A minibinder against an archaeal N-carbamoylsarcosine amidase related protein

The binder covers a patch of helices and adjoining loops on an archaeal N-carbamoylsarcosine amidase related protein, where exposed hydrophobic side chains lie among acidic and basic ones.

Target sequence: MKPALVVVDMVNEFIHGRLATPEAMKTVGPARKVIETFRRSGLPVVYVNDSHYPDDPEIRIWGRHSMKGDDGSEVIDEIRPSAGDYVLEKHAYSGFYGTNLDMILRANGIDTVVLIGLDADICVRHTAADALYRNYRIIVVEDAVAARIDPNWKDYFTRVYGATVKRSDEIEGMLQEDQIET

Starting binder, 65 residues: MREEFDIDLDNDEDELYEIYRRLMQIARKRGLREDIDDLADTYLAYQDGLSKEEFVEKLRYIAER

The predicted pose of the binder on its target:
């Protein structure tokens, strides 16, 4: 497999700001482990972040949050992007919708999307749906995502998207085994 | 940071995470790059197995220095 890491909405609004939850806070350590593993393996890391205009549809649902140009739309310092990482702005739930994500993945020969970030049952889920439509294999890192509404998000991912569920501490072994066998 | 937060072992995990969040907000607003990095490293170490006692001690040190 040729995987890329997609980091969804790990921004100040959802970790440190008005929309923060205790569950989201707990994803930060696991997320950092996965990000560092992908970097060490020379595999792409792509951040996709809410960066809203005032007239984006989500604003009437959630209120002002993660606005373009504001601190709330910036990646949290705990996992700040490095040189060589891609950082994309999005205006809707899916990281694919209206972004260059698919173009970046195709240019890098990617066939598998590894998902971390927020929320497992909203933006991550919509990103997974779009990945499925584009014939990507889907891996979700269960301790590096957090749901806001649906306690059954994991079952939905496996049954509806055919996603593989991994823990953050399994990712390095997964990547090393794949490289050894190829 | 020269902040006096009530940080001790009586705080439960959720309270400590809230204290961390507030310290990080202060450090970021003030542009205290070293404190931002030290806070983040401390938090990540706690999530990776650092004891609660060490986490409390490090948070208090960074907040008060």
């Amino acid at each position: 497999m040729k995987p890329a890491l997609v980091v969804v909405d790990m921004v100040n609004e959802f970790i440190h700001g008005r929309l923060a939850t205790p569950e989201a806070m707990k994803t930060v350590g696991p997320a950092r482990k996965v990000i560092e593993t992908f970097r060490r393996s020379g595999l792409p890391v792509v951040y996709v972040n809410d960066s809203h205009y005032p007239d984006d549809p989500e604003i009437r649902i959630w209120g002002r949050h993660s606005m373009k140009g504001d601190d709330g739309s910036e990646v949290i310092d705990e996992i700040r992007p490095s040189a060589g990482d891609y950082v994309l702005e999005k205006h809707a739930y899916s990281g694919f919708y209206g972004t260059n994500l698919d173009m970046i993945l195709r240019a890098n020969g990617i066939d598998t999307v590894v998902l971390i970030g927020l929320d497992a049952d909203i933006c991550v889920r919509h990103t997974a749906a779009d990945a499925l439509y584009r014939n990507y294999r889907i891996i979700v890192v269960e301790d590096a995502v957090a749901a806001r509404i649906d306690p059954n998000w994991k079952d939905y991912f496996t049954r509806v998207y055919g996603a593989t569920v991994k823990r953050s501490d399994e990712i390095e072994g997964m990547l090393q085994e794949d490289q050894i066998e190829t | 940071m020269r902040e006096e937060f009530d940080i001790d072992l009586d705080n439960d995990e959720d309270e400590l995470y809230e204290i961390y969040r507030r310290l990080m907000q202060i450090a970021r607003k003030r542009g205290l790059r070293e404190d931002i990095d030290d806070l983040a490293d401390t938090y990540l170490a706690y999530q990776d197995g650092l004891s609660k006692e060490e986490f409390v001690e490090k948070l208090r040190y960074i907040a008060e220095r």

Binder helix 1 runs past target His16, Met25 and Lys26, while helix 2 reaches from target Asp77, Glu78 and Arg80 across to Val28, Gly29 and Arg32. Each variant is compared with the working design, the best so far. All structures, gains, losses and neutral effects here are computational estimates, not measurements.

Following Q25K, in helix 1, the target is predicted to be bound about as well as by the starting design, which stays in place. Binder Gln25 hydrogen bonds to the backbone of target His16, whereas lysine finds no lasting partner, so that bond seems dispensable here.

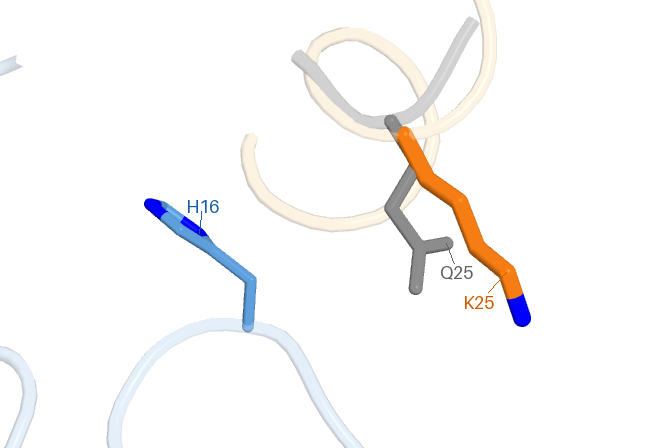
Q25K beside target His16, with the old side chain gray, the new one orange and target residues blue. Each close-up shows one of several predicted models, with close polar atoms joined by dashes; some don't hold up in repeat predictions, and the text doesn't count them.

Our model estimates that R21T, a turn earlier, leaves binding essentially unchanged, and the edit is not kept. Threonine still rests against target His16 but gives up arginine's hydrogen bond to its backbone.

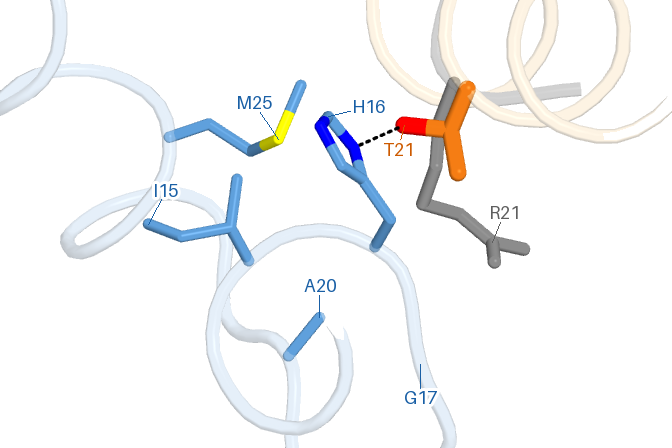
R21T with target His16, Gly17 and Met25.

Modeled next is Q47H, in helix 2, and it appears to enhance binding. Glutamine's hydrogen bonds to the backbone of target Met25 and Gly29 give way to a ring lying against Gly29 and Pro30. Glycine leaves room on a helix surface that may suit a flat ring, though a new salt bridge from binder Asp14 to target Lys26 could also contribute. The edit enters the working design.

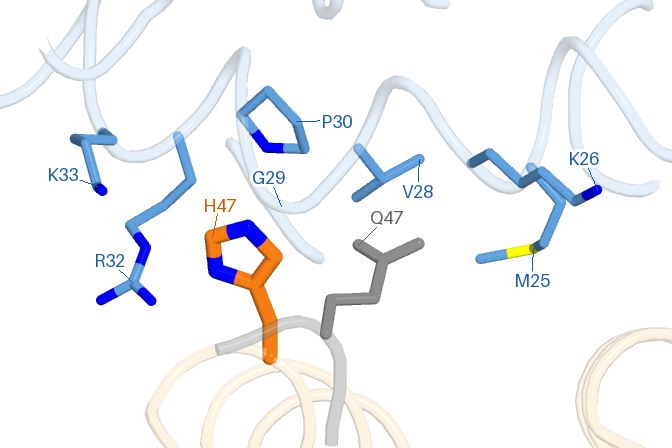
Q47H with target Met25, Gly29 and Pro30.

Per the model, binding moves upward after Q25N, which is also carried forward. Both amides touch target His16 and hydrogen bond to its backbone, so the contacts do not explain the gain. Perhaps the shorter side chain costs less to hold still.

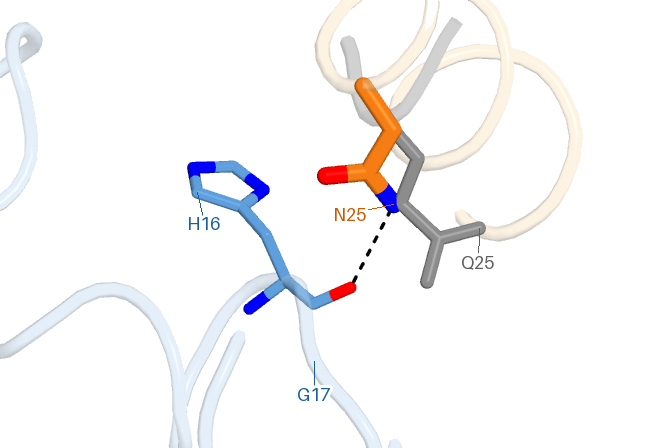
Q25N with target His16 and Gly17.

With M24K, in helix 1, the target is expected to be bound far worse than by the working design. Binder Met24 lies against target His16, and with lysine the binder cannot be placed reliably. A charge is probably unwelcome in this packing position.

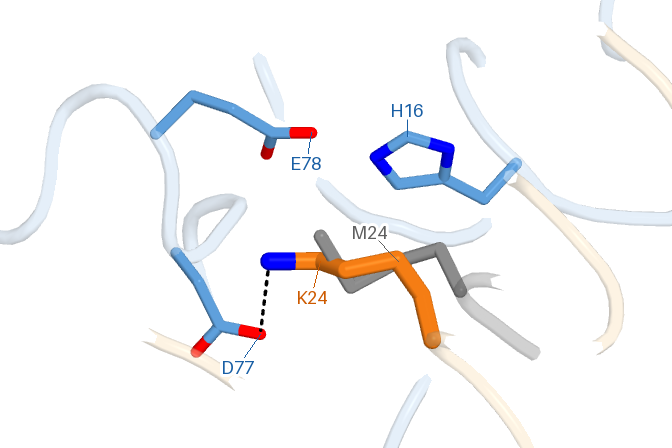
M24K with target His16, Asp77 and Glu78.

The model estimates that Y20A, also in helix 1, greatly diminishes binding. Binder Tyr20 both covers target Met25 and hydrogen bonds to Glu78. Alanine has neither ring nor hydroxyl for these jobs, and no trustworthy arrangement of the complex emerges.

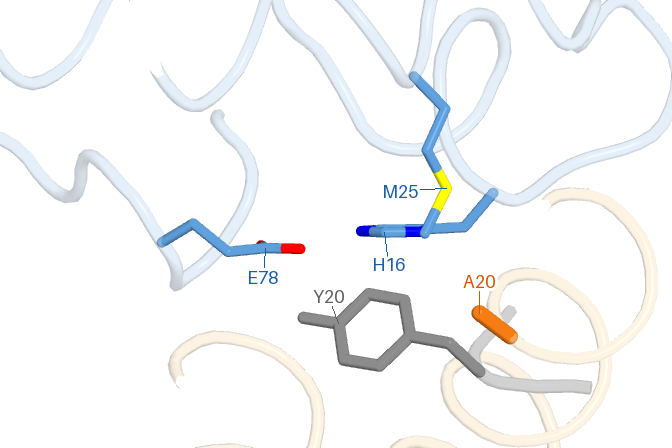
Y20A with target His16, Met25 and Glu78.

When R21Y is modeled, it appears to impair binding severely. Tyrosine keeps arginine's contacts with target His16 and Met25 and adds Ile15 and the Gly17 backbone. However, binder Asn25 loses its hold on target His16, and binder Asp14 its salt bridge, suggesting that the ring fits at its neighbors' expense.

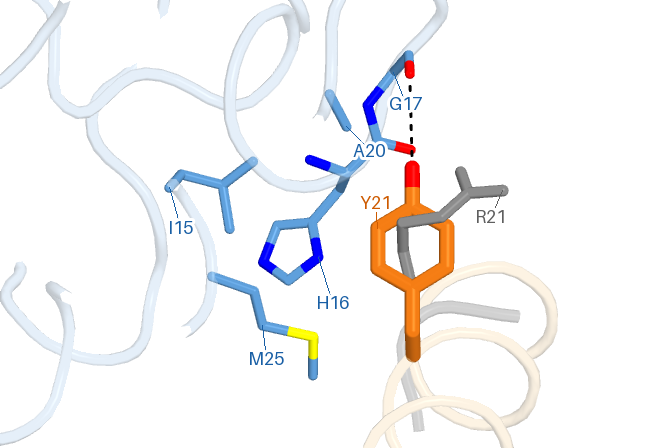
R21Y with target Ile15, His16, Gly17 and Met25.

Computed binding moves downward after D48W, in helix 2. Binder Asp48 has no persistent partner in this working design, while tryptophan leans on target Arg32. The added contact does not explain the loss, although an acid may better suit this basic edge of the site.

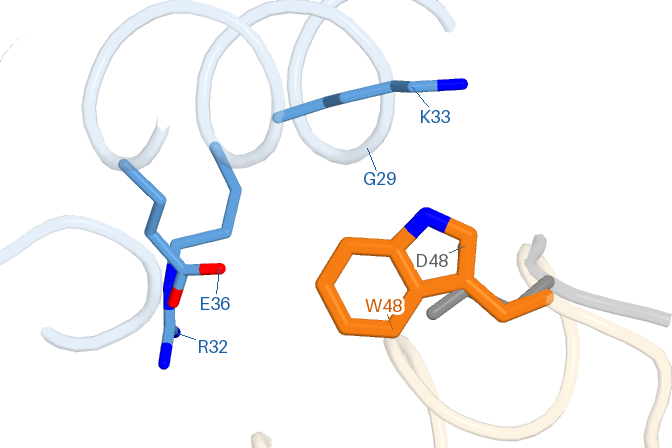
D48W with target Arg32 and Lys33.

Following I36A, in helix 2, the target is predicted to be bound less well. Isoleucine sits against target Asp77, which alanine hardly reaches. Hydrophobic bulk seems useful even beside a charged loop residue.

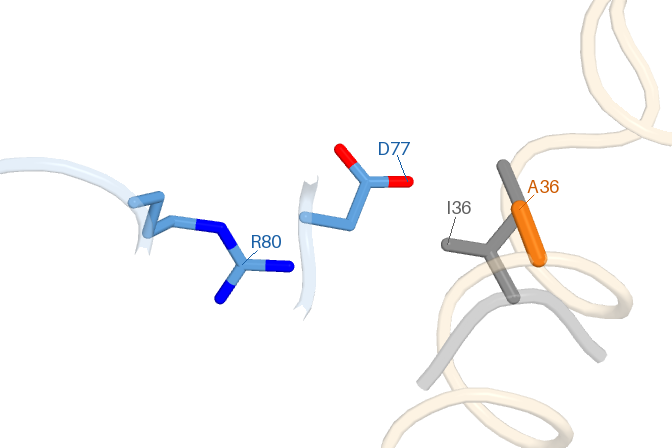
I36A with target Asp77 and Arg80.

Our model estimates that Y43F, in helix 2, boosts binding, and it joins the working design. The ring stays on target Met25 and Val28, while the hydrogen bond to the Met25 backbone goes with the hydroxyl. That bond may not have repaid the cost of stripping water from the hydroxyl.

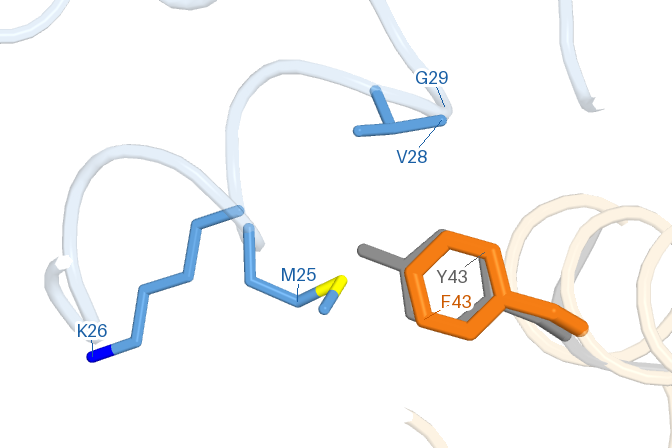
Y43F with target Met25, Val28 and Gly29.

At the same position, F43M appears in the model to impair binding. Methionine retains target Met25 but loses Val28, as though a flexible chain covers this patch less well than the ring.

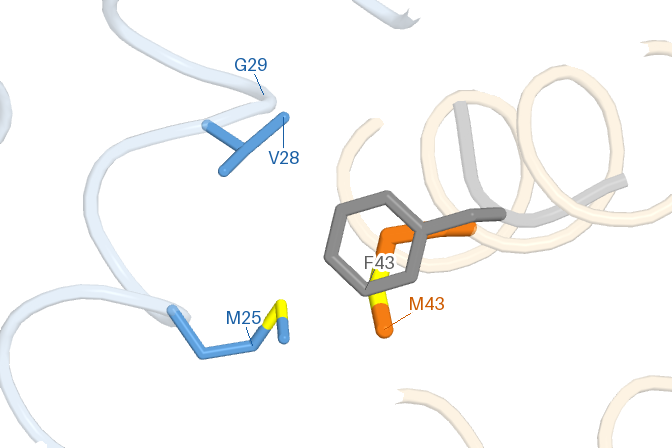
F43M with target Met25, Val28 and Gly29.

Per the model, binding falls steeply after F43D. Aspartate only grazes target Met25, Val28 and Gly29, and puts a charge by a nonpolar surface. New contacts elsewhere, including a salt bridge from binder Asp41 to target Arg32, apparently cannot compensate.

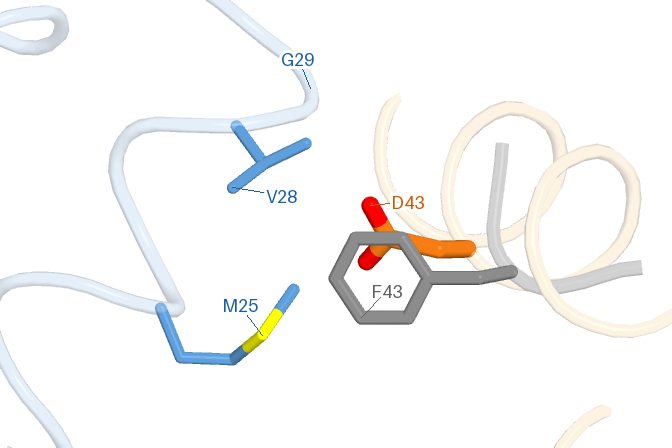
F43D with target Met25, Val28 and Gly29.

After R21A, the target is expected to be bound worse than by the working design. Alanine still touches target His16 but loses the backbone hydrogen bond and the contact with Met25. Threonine lacked that bond too, without penalty in the starting design, so lost bulk or the changed background may matter more.

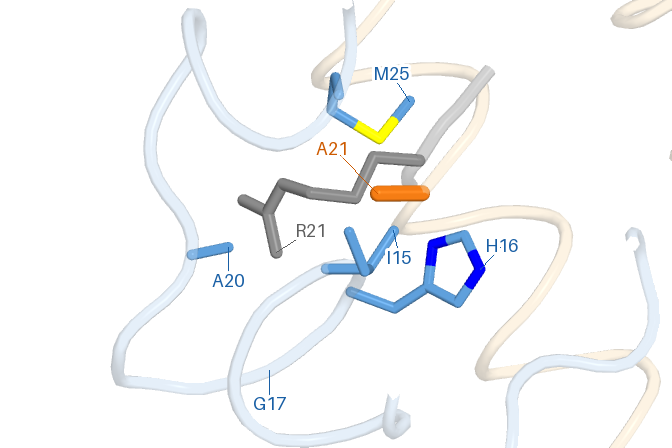
R21A with target His16, Gly17 and Met25.

By the model's estimate, F43W sharply diminishes binding. Although larger, tryptophan keeps only target Met25 and loses Val28, and binder Arg21 also comes away from target Met25. The patch seems to select for shape as well as hydrophobicity.

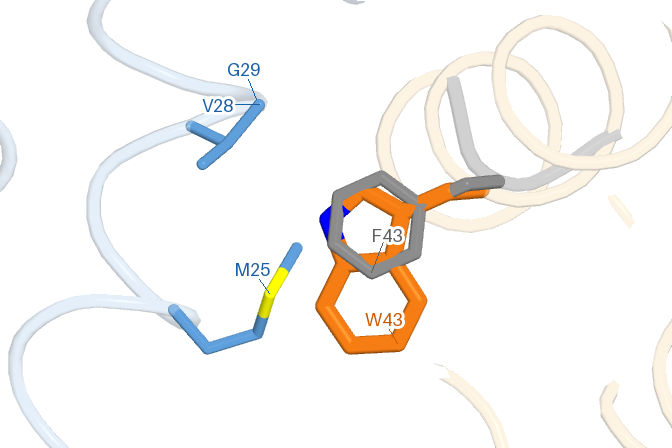
F43W with target Met25, Val28 and Gly29.

The next edit modeled, L44S in helix 2, appears to weaken binding greatly. Leucine lies against target Arg32 and Glu78, whereas serine only hydrogen bonds to Arg32. Salt bridges form nearby, but they seem a poor substitute for leucine's packing.

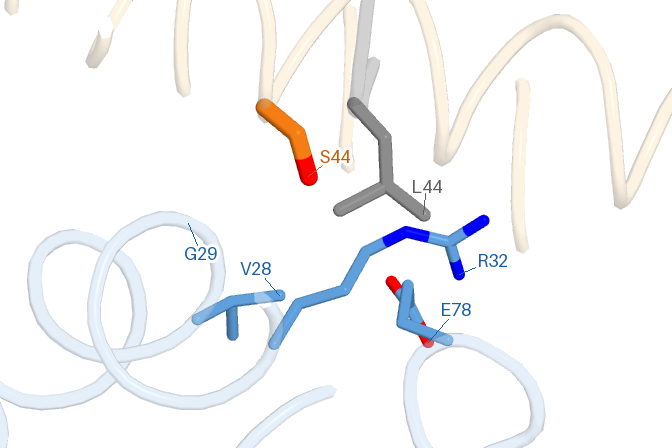
L44S with target Val28, Arg32 and Glu78.

Predicted binding moves downward after A40K, a turn earlier in that helix. Lysine keeps alanine's contact with target Glu78 and adds Asp77, but it also approaches target Arg80. Repulsion between the positive charges may outweigh the extra contact.

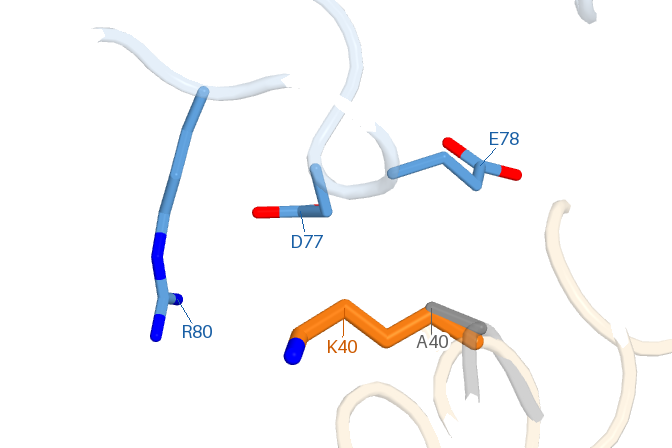
A40K with target Asp77, Glu78 and Arg80.

Following N25Q, which restores the starting residue, the target is predicted to be bound more weakly. Glutamine keeps the hydrogen bond to the backbone of target His16 but here no longer nestles against that residue. This agrees with the earlier preference for the shorter amide.

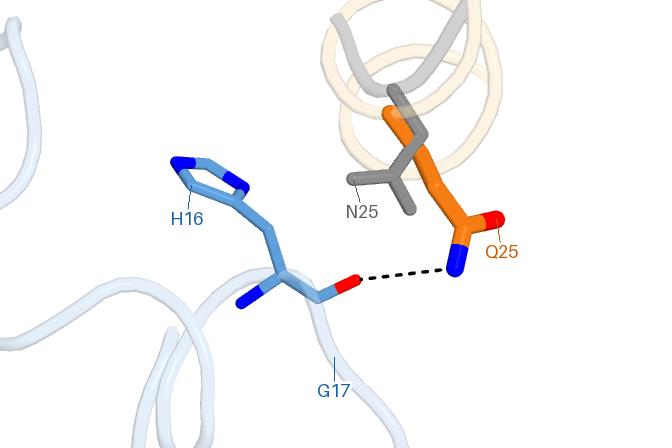
N25Q with target His16 and Gly17.

Our model estimates that Y20R reduces binding drastically. Arginine could in principle pair with target Glu78, yet the binder has no dependable placement, so its contacts cannot be read. As with alanine, the likely problem is losing tyrosine's fit against target Met25 and Glu78.

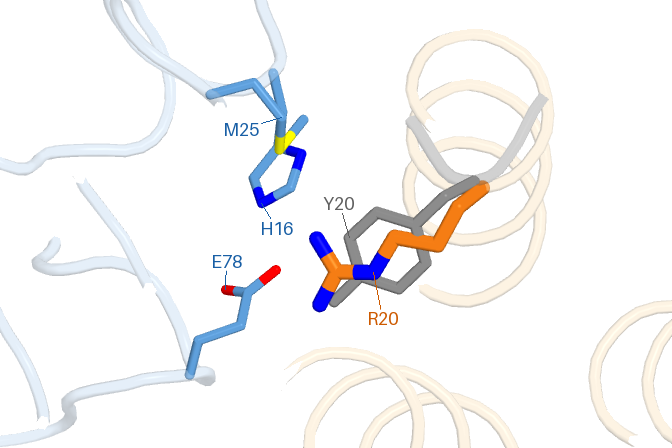
Y20R laid onto the earlier design's pose, with target His16, Met25 and Glu78.

The best design overall carries Q25N, Y43F and Q47H. It is predicted to bind far better than the start, and its interface is modeled with confidence.

Final binder: MREEFDIDLDNDEDELYEIYRRLMNIARKRGLREDIDDLADTFLAYHDGLSKEEFVEKLRYIAER

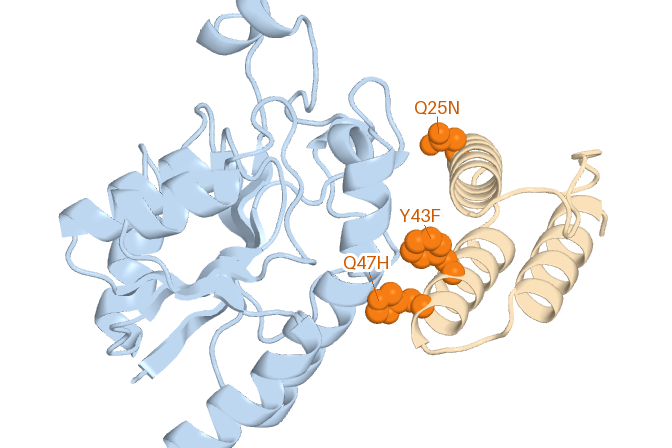
The final complex, with the target pale blue, the binder pale orange and side chains that differ from the start as orange spheres.

On binder helix 1, the predictions favor Tyr20 spanning target Met25 and Glu78, with nonpolar Met24 and the short amide of Asn25 against target His16. Binder position 21 does better with arginine than with alanine or tyrosine, though threonine is tolerated in the starting design. On helix 2, they favor Phe43 over target Met25 and Val28, a histidine at 47 against target Gly29 and Pro30, and aliphatic bulk at binder positions 36 and 44. Salt bridges to target Lys26, Arg32, Asp71 and Arg80 surround this core, though their individual worth is largely untested.

The predictions argue against charges at binder positions 20, 24, 40 and 43, small side chains at 20, 36 and 44, methionine at 43, and tryptophan at 43 or 48. On this surface they tend to reward a well-fitted side chain more than an extra hydrogen bond or contact.